# Reshaping a nanobody against a HicA family toxin

The target is a type II toxin-antitoxin system HicA family toxin from unclassified Candidatus Micrarchaeota.

Target sequence: MGDKLPQISGRELIRVLGKIGIVPVAQRGSHVKLRGYYKEQLRYTTIPVHSNEDLPCGVIKAVLGDLGISRDEFFKLLE

Starting nanobody, numbered sequentially like the target: QVQLQESGGGLVQPGGSLRLSCAASGSDISNLIMGWYRQAPGKQREQVATIITDGDLFYADSVKGRFTISRDNAKNTVYLQMNSLKPEDTAVYYCNANWDDEDGGIEESWGQGTQVTVSS

Computed backbone of the complex, before any changes:
Amino acid sequence: MGDKLPQISGRELIRVLGKIGIVPVAQRGSHVKLRGYYKEQLRYTTIPVHSNEDLPCGVIKAVLGDLGISRDEFFKLLE
Amino acid sequence: QVQLQESGGGLVQPGGSLRLSCAASGSDISNLIMGWYRQAPGKQREQVATIITDGDLFYADSVKGRFTISRDNAKNTVYLQMNSLKPEDTAVYYCNANWDDEDGGIEESWGQGTQVTVSS
């Protein structure tokens, strides 16, 4: 399953999540905490940002799980 | 406690430019997540631009290439340079600051908002 997720950086993932109102609210070192409402629920996640390095697939999957974003919904956000 | 004061809004023709300023007090902006949001009548407030503590920048797709967020740590001020303005940019623009508190909660502060109107 994870082998079909796109290769994207932490910066790109943060940008994409901003489209649905999930935005940075804190930072400690390379880790950025995001918060926002999605499907009427307040959601939080944390994304590591290491310059332009692509995120490990497991990190992307964990972020989507934290936010309740399906794979199909995520691909629509990327468009 | 972080206090934010916006300035620089106004009426401008399509294609014009404005520069918004957000002066902060009560904390150094280098320690804060700073951003600009906007709200048009009847719409939800939306992210326009965010600068995180290490200086990385994030923009809404609708303003990318036209707007630039920047900060001047010495003046404790964040700016939004808005170029090539369009009628759809008409909104109240708000400055926002976010940070962790000592208890692990997220704190935030908002400015009062400044009106930007783009009309011929």

Every structure and outcome here is a computed prediction, with no assay behind it.

## The target's helix and neighboring strand

Round 1 tried F58W in the nanobody's CDR2, where the phenylalanine lay against R11, I14 and R15 on the target's helix. Predicted binding fell far behind that of the starting design, the first incumbent. The variant had no reliable pose, perhaps because tryptophan's double ring is too large for this spot.

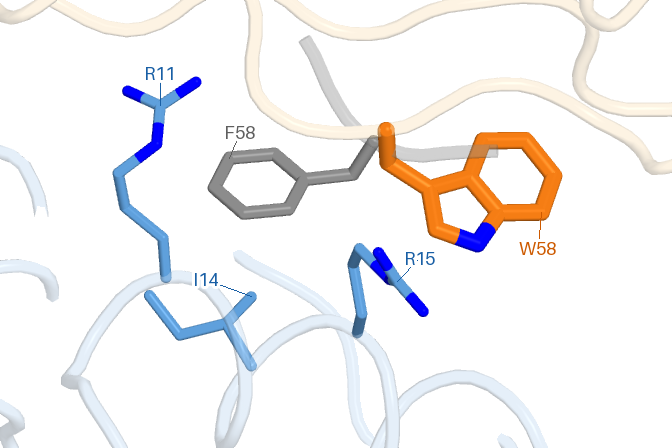
F58W beside target R11, I14 and R15, with the old side chain gray, the new one orange and target residues blue. Throughout, dashed lines are the polar contacts of just the one model drawn; only those that persist from model to model count as bonds in the text.

Round 2 paired T53N in CDR2 with D100S in CDR3. T53 had hydrogen-bonded to target Q27, and D100 had formed a salt bridge with target R28. The pair seemed to hurt predicted binding badly. N53 kept only a backbone hydrogen bond to Q27, S100 traded the salt bridge for a backbone hydrogen bond, and the nanobody shifted off target V23 and P24. Losing the charge pair may have mattered, but neither swap was tested alone.

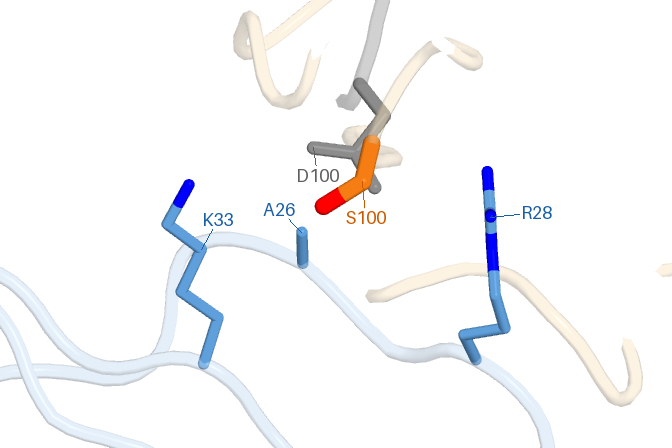
D100S near target A26, R28 and K33.

Round 3 made I33G in CDR1, removing a side chain that covered target strand residues P24, V25 and A26. The bottom line was much poorer predicted binding. No dependable pose emerged. Glycine probably leaves this nonpolar patch uncovered and loosens the loop as well.

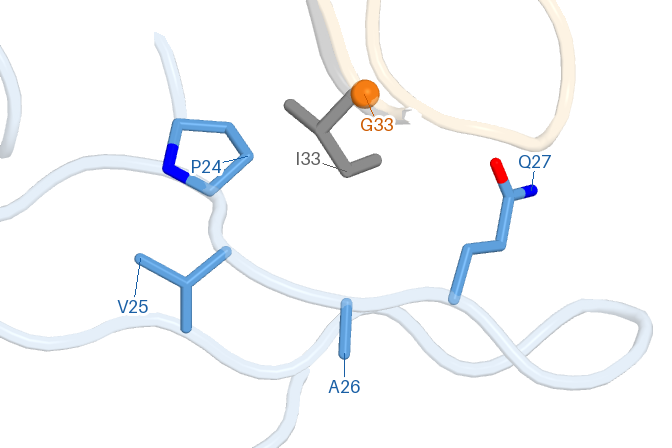
I33G, laid onto the earlier design's pose, with target P24, V25, A26 and Q27.

Round 4 combined two CDR2 swaps, D54Y and F58W. D54 had hydrogen-bonded to target Q27, while F58 rested on the helix. Modelled binding trailed the incumbent's by a wide margin, and the variant could not be placed with confidence. Since F58W had done the same alone, this says little about tyrosine at 54.

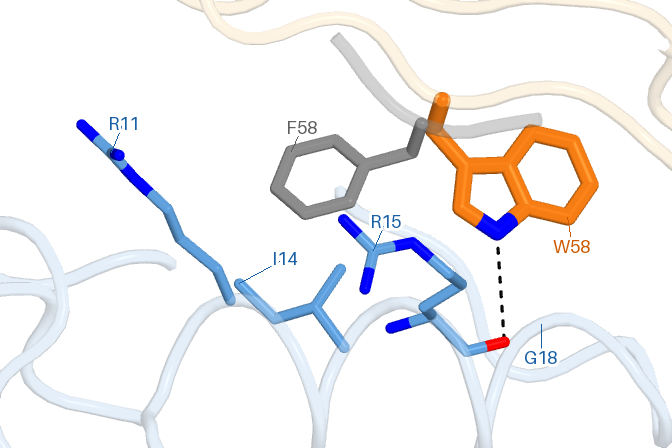
F58W with target R11, I14, R15 and G18.

## The charged contacts and the P24 patch

Round 5 brought D28S in CDR1 and D100E in CDR3. The nanobody's D28 had no lasting contact with the target, and D100 paired with target R28. These swaps appeared to help predicted binding, and both went into the new incumbent. S28 still made no steady contact, but E100 bridged to target K33 as well as R28, and framework Y37 met target V23. Glutamate's extra methylene plausibly carries the charge within reach of both basic residues, although a contribution from D28S cannot be excluded.

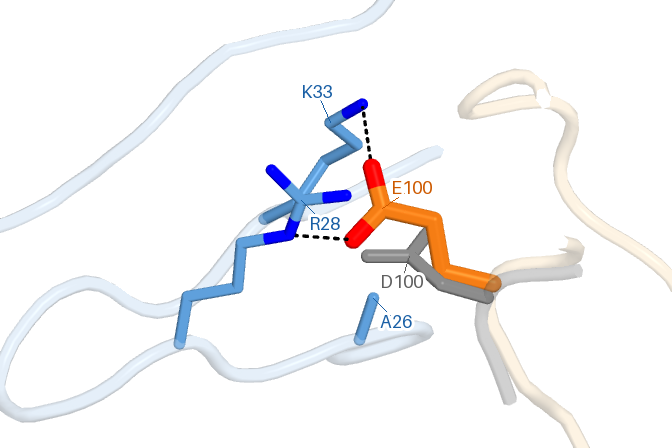
D100E among target A26, R28 and K33.

Round 6 tested I33F, over the target's P24 to A26 stretch, with D56Q, at a CDR2 residue salt-bridged to target R11. The verdict was far weaker predicted binding, with no trustworthy pose. A ring may crowd the strand, and neutral glutamine cannot form a salt bridge, so either could be responsible.

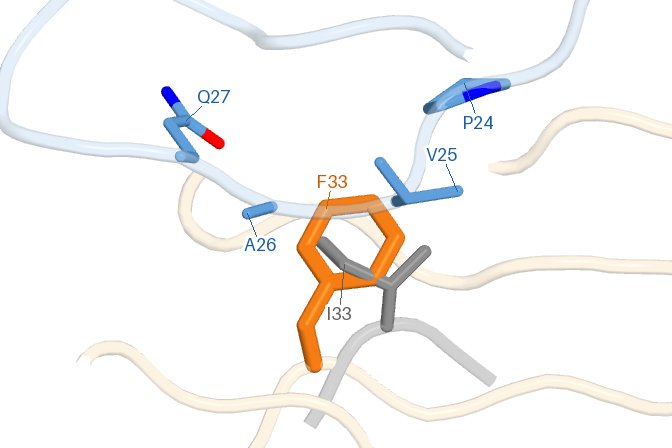
I33F facing target P24, V25, A26 and Q27.

Round 7 made D54G and D56W, replacing the aspartates that engaged target Q27 and R11, respectively. Computed binding lagged far behind the incumbent's. G54 lost steady contact, while W56 leaned on target R11, V49 and S51. The added surface apparently could not make up for the lost hydrogen bonding and charge pairing.

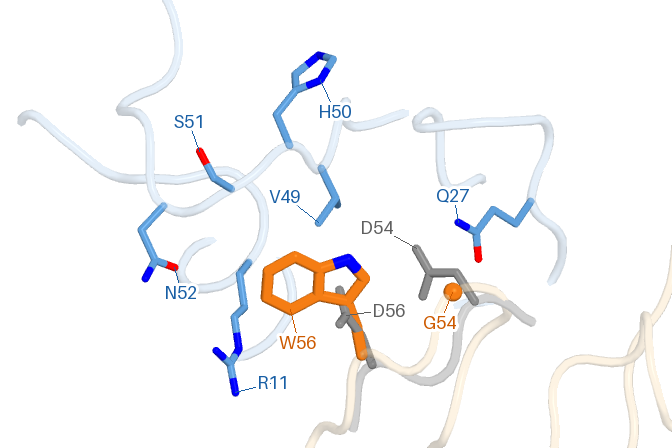
D56W and D54G with target R11, Q27, V49 and S51.

Round 8 joined I33F to I106G. I33 covered target P24 to A26, and I106, in CDR3, touched target V25 and K33. The combination looked very damaging to predicted binding. F33 extended to target Q27, G106 lost contact, and the pose moved, pulling the nanobody's I52 away from target P24 and Q27. Crowding at one position and a gap at the other could both have contributed.

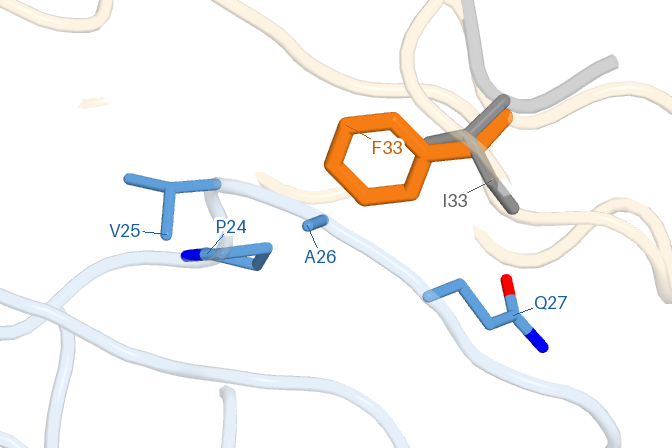
I33F, with the old binder laid onto the new pose, beside target P24, V25, A26 and Q27.

## CDR2 between helix and strand

Round 9 tried I52N with F58W. I52 sat against target P24 and Q27, and F58 against target R11 and I14. The result was a steep drop in predicted binding and no settled pose. Polar asparagine seems a poor partner for a proline ring, but the tryptophan alone could explain the drop.

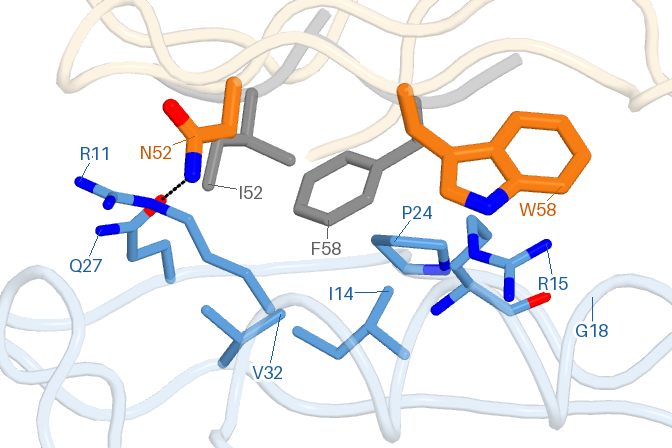
F58W and I52N near target R11, I14, P24 and Q27.

Round 10 took F58W by itself again, now on the round 5 incumbent, where F58 touched target R11 and I14. Binding was predicted to fall far short of the incumbent's. This time there was a pose, but a shifted one: W58 lay on target R15, and the nanobody's Y37, Q47 and T50 came off target V23 and P24. That suggests the larger ring fits only by displacing the rest of the interface.

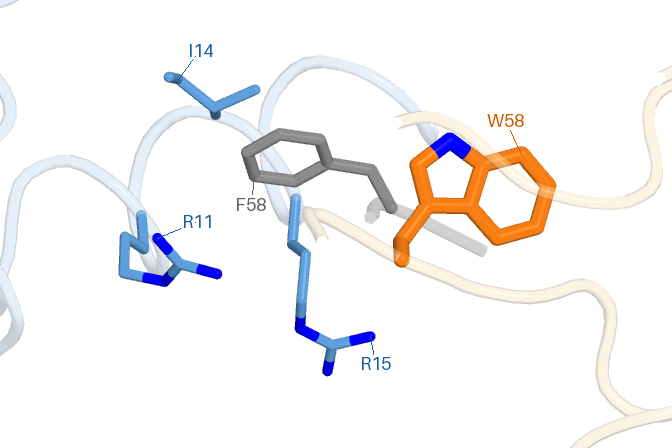
F58W against target R11, I14 and R15.

Round 11 coupled I52W with E100D. I52 contacted target P24 and Q27, and E100 bridged target R28 and K33. Together the swaps seemed to cost a great deal of predicted binding, and no convincing pose was found. Aspartate at 100 had supported a pose in the starting design, so the bulky tryptophan is the likelier cause.

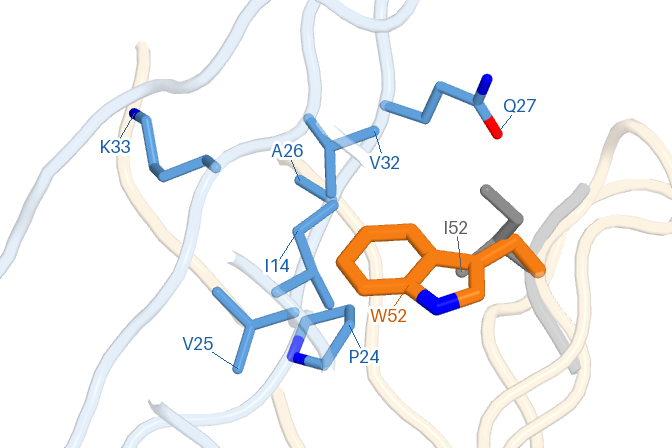
I52W, laid onto the earlier design's pose, among target I14, P24, Q27 and V32.

## Around target V25

Round 12 made I106V, trimming the CDR3 side chain that touched target V25 and K33. On balance, predicted binding was about the same, and the incumbent stayed. V106 let go of K33 but kept V25, which may be the more useful contact for a nonpolar residue.

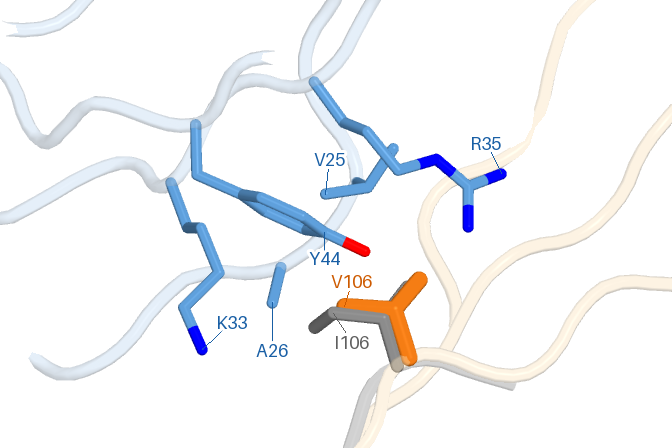
I106V with target V25, K33, R35 and Y44.

Round 13 tested I33Y alone, at the position covering target P24, V25 and A26. The variant's modelled binding was far below the incumbent's, and its placement was uncertain. Taken with the glycine and phenylalanine variants, this suggests a site that needs filling but has little room for an aromatic ring.

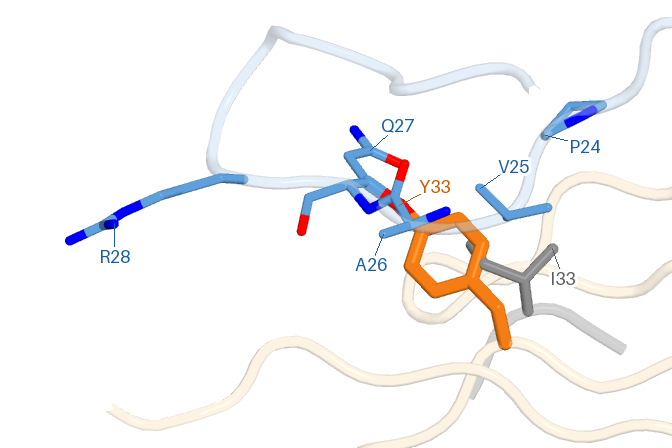
I33Y beside target P24, V25, A26 and Q27.

Round 14 made N98S in CDR3, where the asparagine rested against target V25. The swap appeared to strengthen predicted binding and was carried forward. S98 kept that contact and hydrogen-bonded to V25's backbone, while the neighboring W99 gained a backbone-to-backbone hydrogen bond with V25. Elsewhere, the nanobody's Y37 left target V23 and D54 loosened its hold on target Q27. The shorter side chain probably lets CDR3 approach the strand closely enough to pair with its backbone.

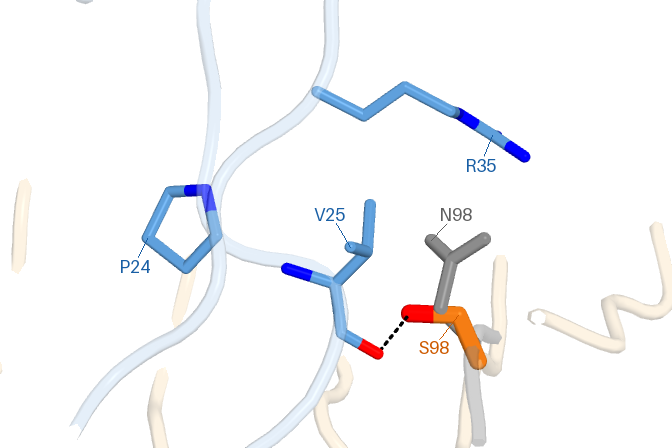
N98S near target P24, V25 and R35.

Round 15 tried S98K, replacing the serine bonded to target V25. The upshot was poorer predicted binding, so serine stayed. K98 still touched V25, but the hydrogen bonds to it from positions 98 and 99 were gone. This fits the idea that a longer residue holds the loop away, and lysine also adds positive charge to an interface with an already basic target face.

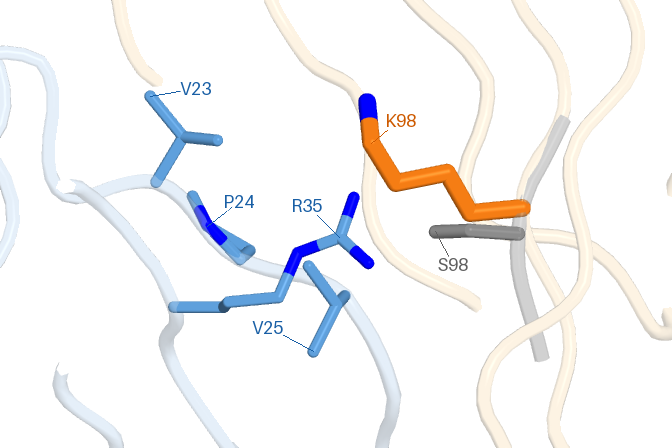
S98K with target V23, P24, V25 and R35.

## CDR1, CDR2 and position 106

Round 16 combined I33V and D54S. I33 covered target P24 to A26, and D54 hydrogen-bonded to target Q27. Predicted binding surpassed the incumbent's, and both swaps were kept. V33 held the same contacts as isoleucine, S54 bonded to Q27 and restored the backbone hydrogen bond lost in round 14, and the nanobody's F58 left target R15 and reached P24. Slightly smaller side chains may seat the loops more snugly, though the credit cannot be divided between them.

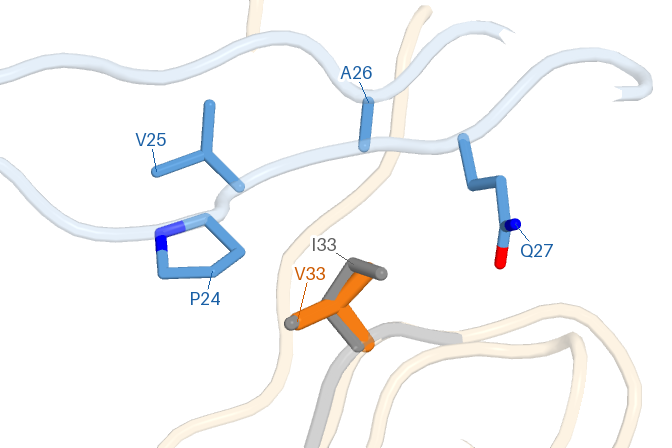
I33V over target P24, V25, A26 and Q27.

Round 17 paired L32K in CDR1 with I106V. L32 made no steady target contact, while I106 touched target V25 and K33. The pair looked neutral for predicted binding and was not adopted. K32 stayed clear of the target, V106 kept only V25, and the nanobody's E100 settled against target A26 and K33. A position without contacts can presumably absorb even a change of charge.

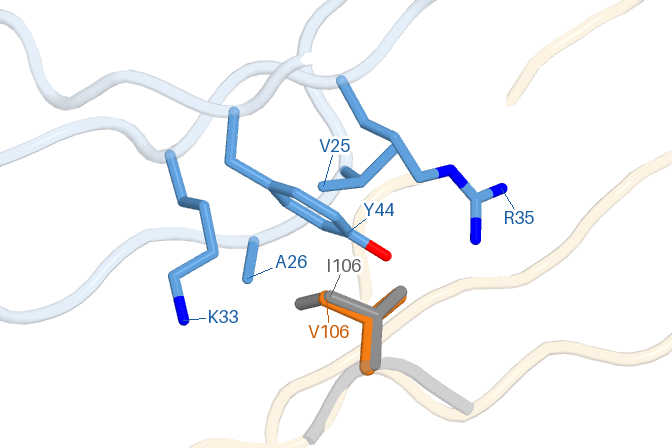
I106V near target V25, K33, R35 and Y44.

Round 18 tried L57T in CDR2 with I106V. L57 had no persistent target contact, and I106 again lay on target V25 and K33. In the end, predicted binding was essentially unaffected, leaving the incumbent in place. T57 made no steady contact, V106 touched target V25 and Y44, and framework D61 lost its salt bridge to target R15. These small gains and losses may have cancelled out.

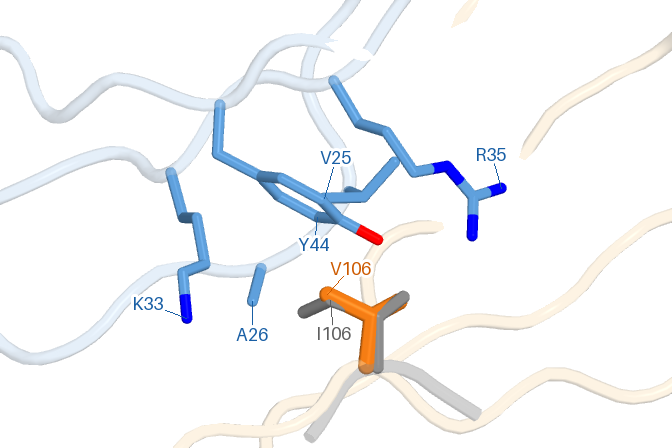
I106V alongside target V25, K33, R35 and Y44.

## The whole interface

The best design was the round 16 incumbent, carrying D28S, I33V, D54S, N98S and D100E. It had a confidently modelled interface and far better predicted binding than the start.

Final sequence: QVQLQESGGGLVQPGGSLRLSCAASGSSISNLVMGWYRQAPGKQREQVATIITSGDLFYADSVKGRFTISRDNAKNTVYLQMNSLKPEDTAVYYCNASWEDEDGGIEESWGQGTQVTVSS

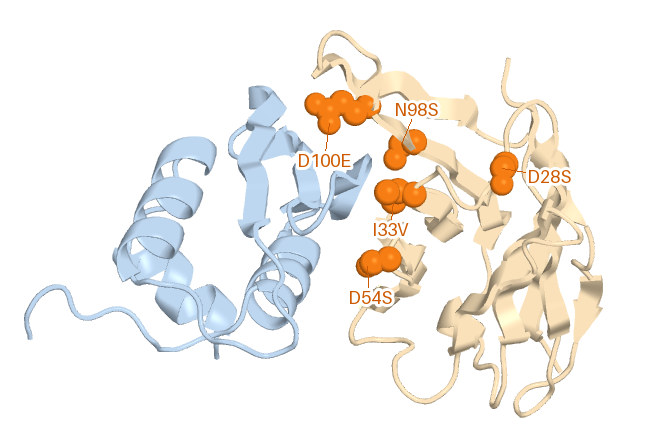
The final complex, with the target pale blue, the nanobody pale orange and side chains that differ from the start as orange spheres.

The predictions favored a close fit along the target's V23 to Q27 strand. On the nanobody, that meant a compact, branched nonpolar residue at 33, isoleucine at 52 against target P24, and isoleucine or valine at 106 against target V25, with Q47 and T50 supporting the strand's near end. Small hydroxyl side chains supplied hydrogen bonds: T53 and S54 to target Q27, and S98 to the V25 backbone, which W99 also engaged. Phenylalanine at 58 linked target R11 and I14 on the helix to P24.

Around that core, acidic nanobody residues met the target's basic ones: D56 with R11, D61 with R15, E100 with K33 and E108 with R35. The nanobody's positions 32 and 57 appeared tolerant of change.

The predictions argued most directly against tryptophan at 58, glycine or tyrosine at 33, and lysine at 98. Paired swaps also cast doubt on phenylalanine at 33, asparagine or tryptophan at 52, glycine at 54 or 106, and removing the negative charge at 56 or 100.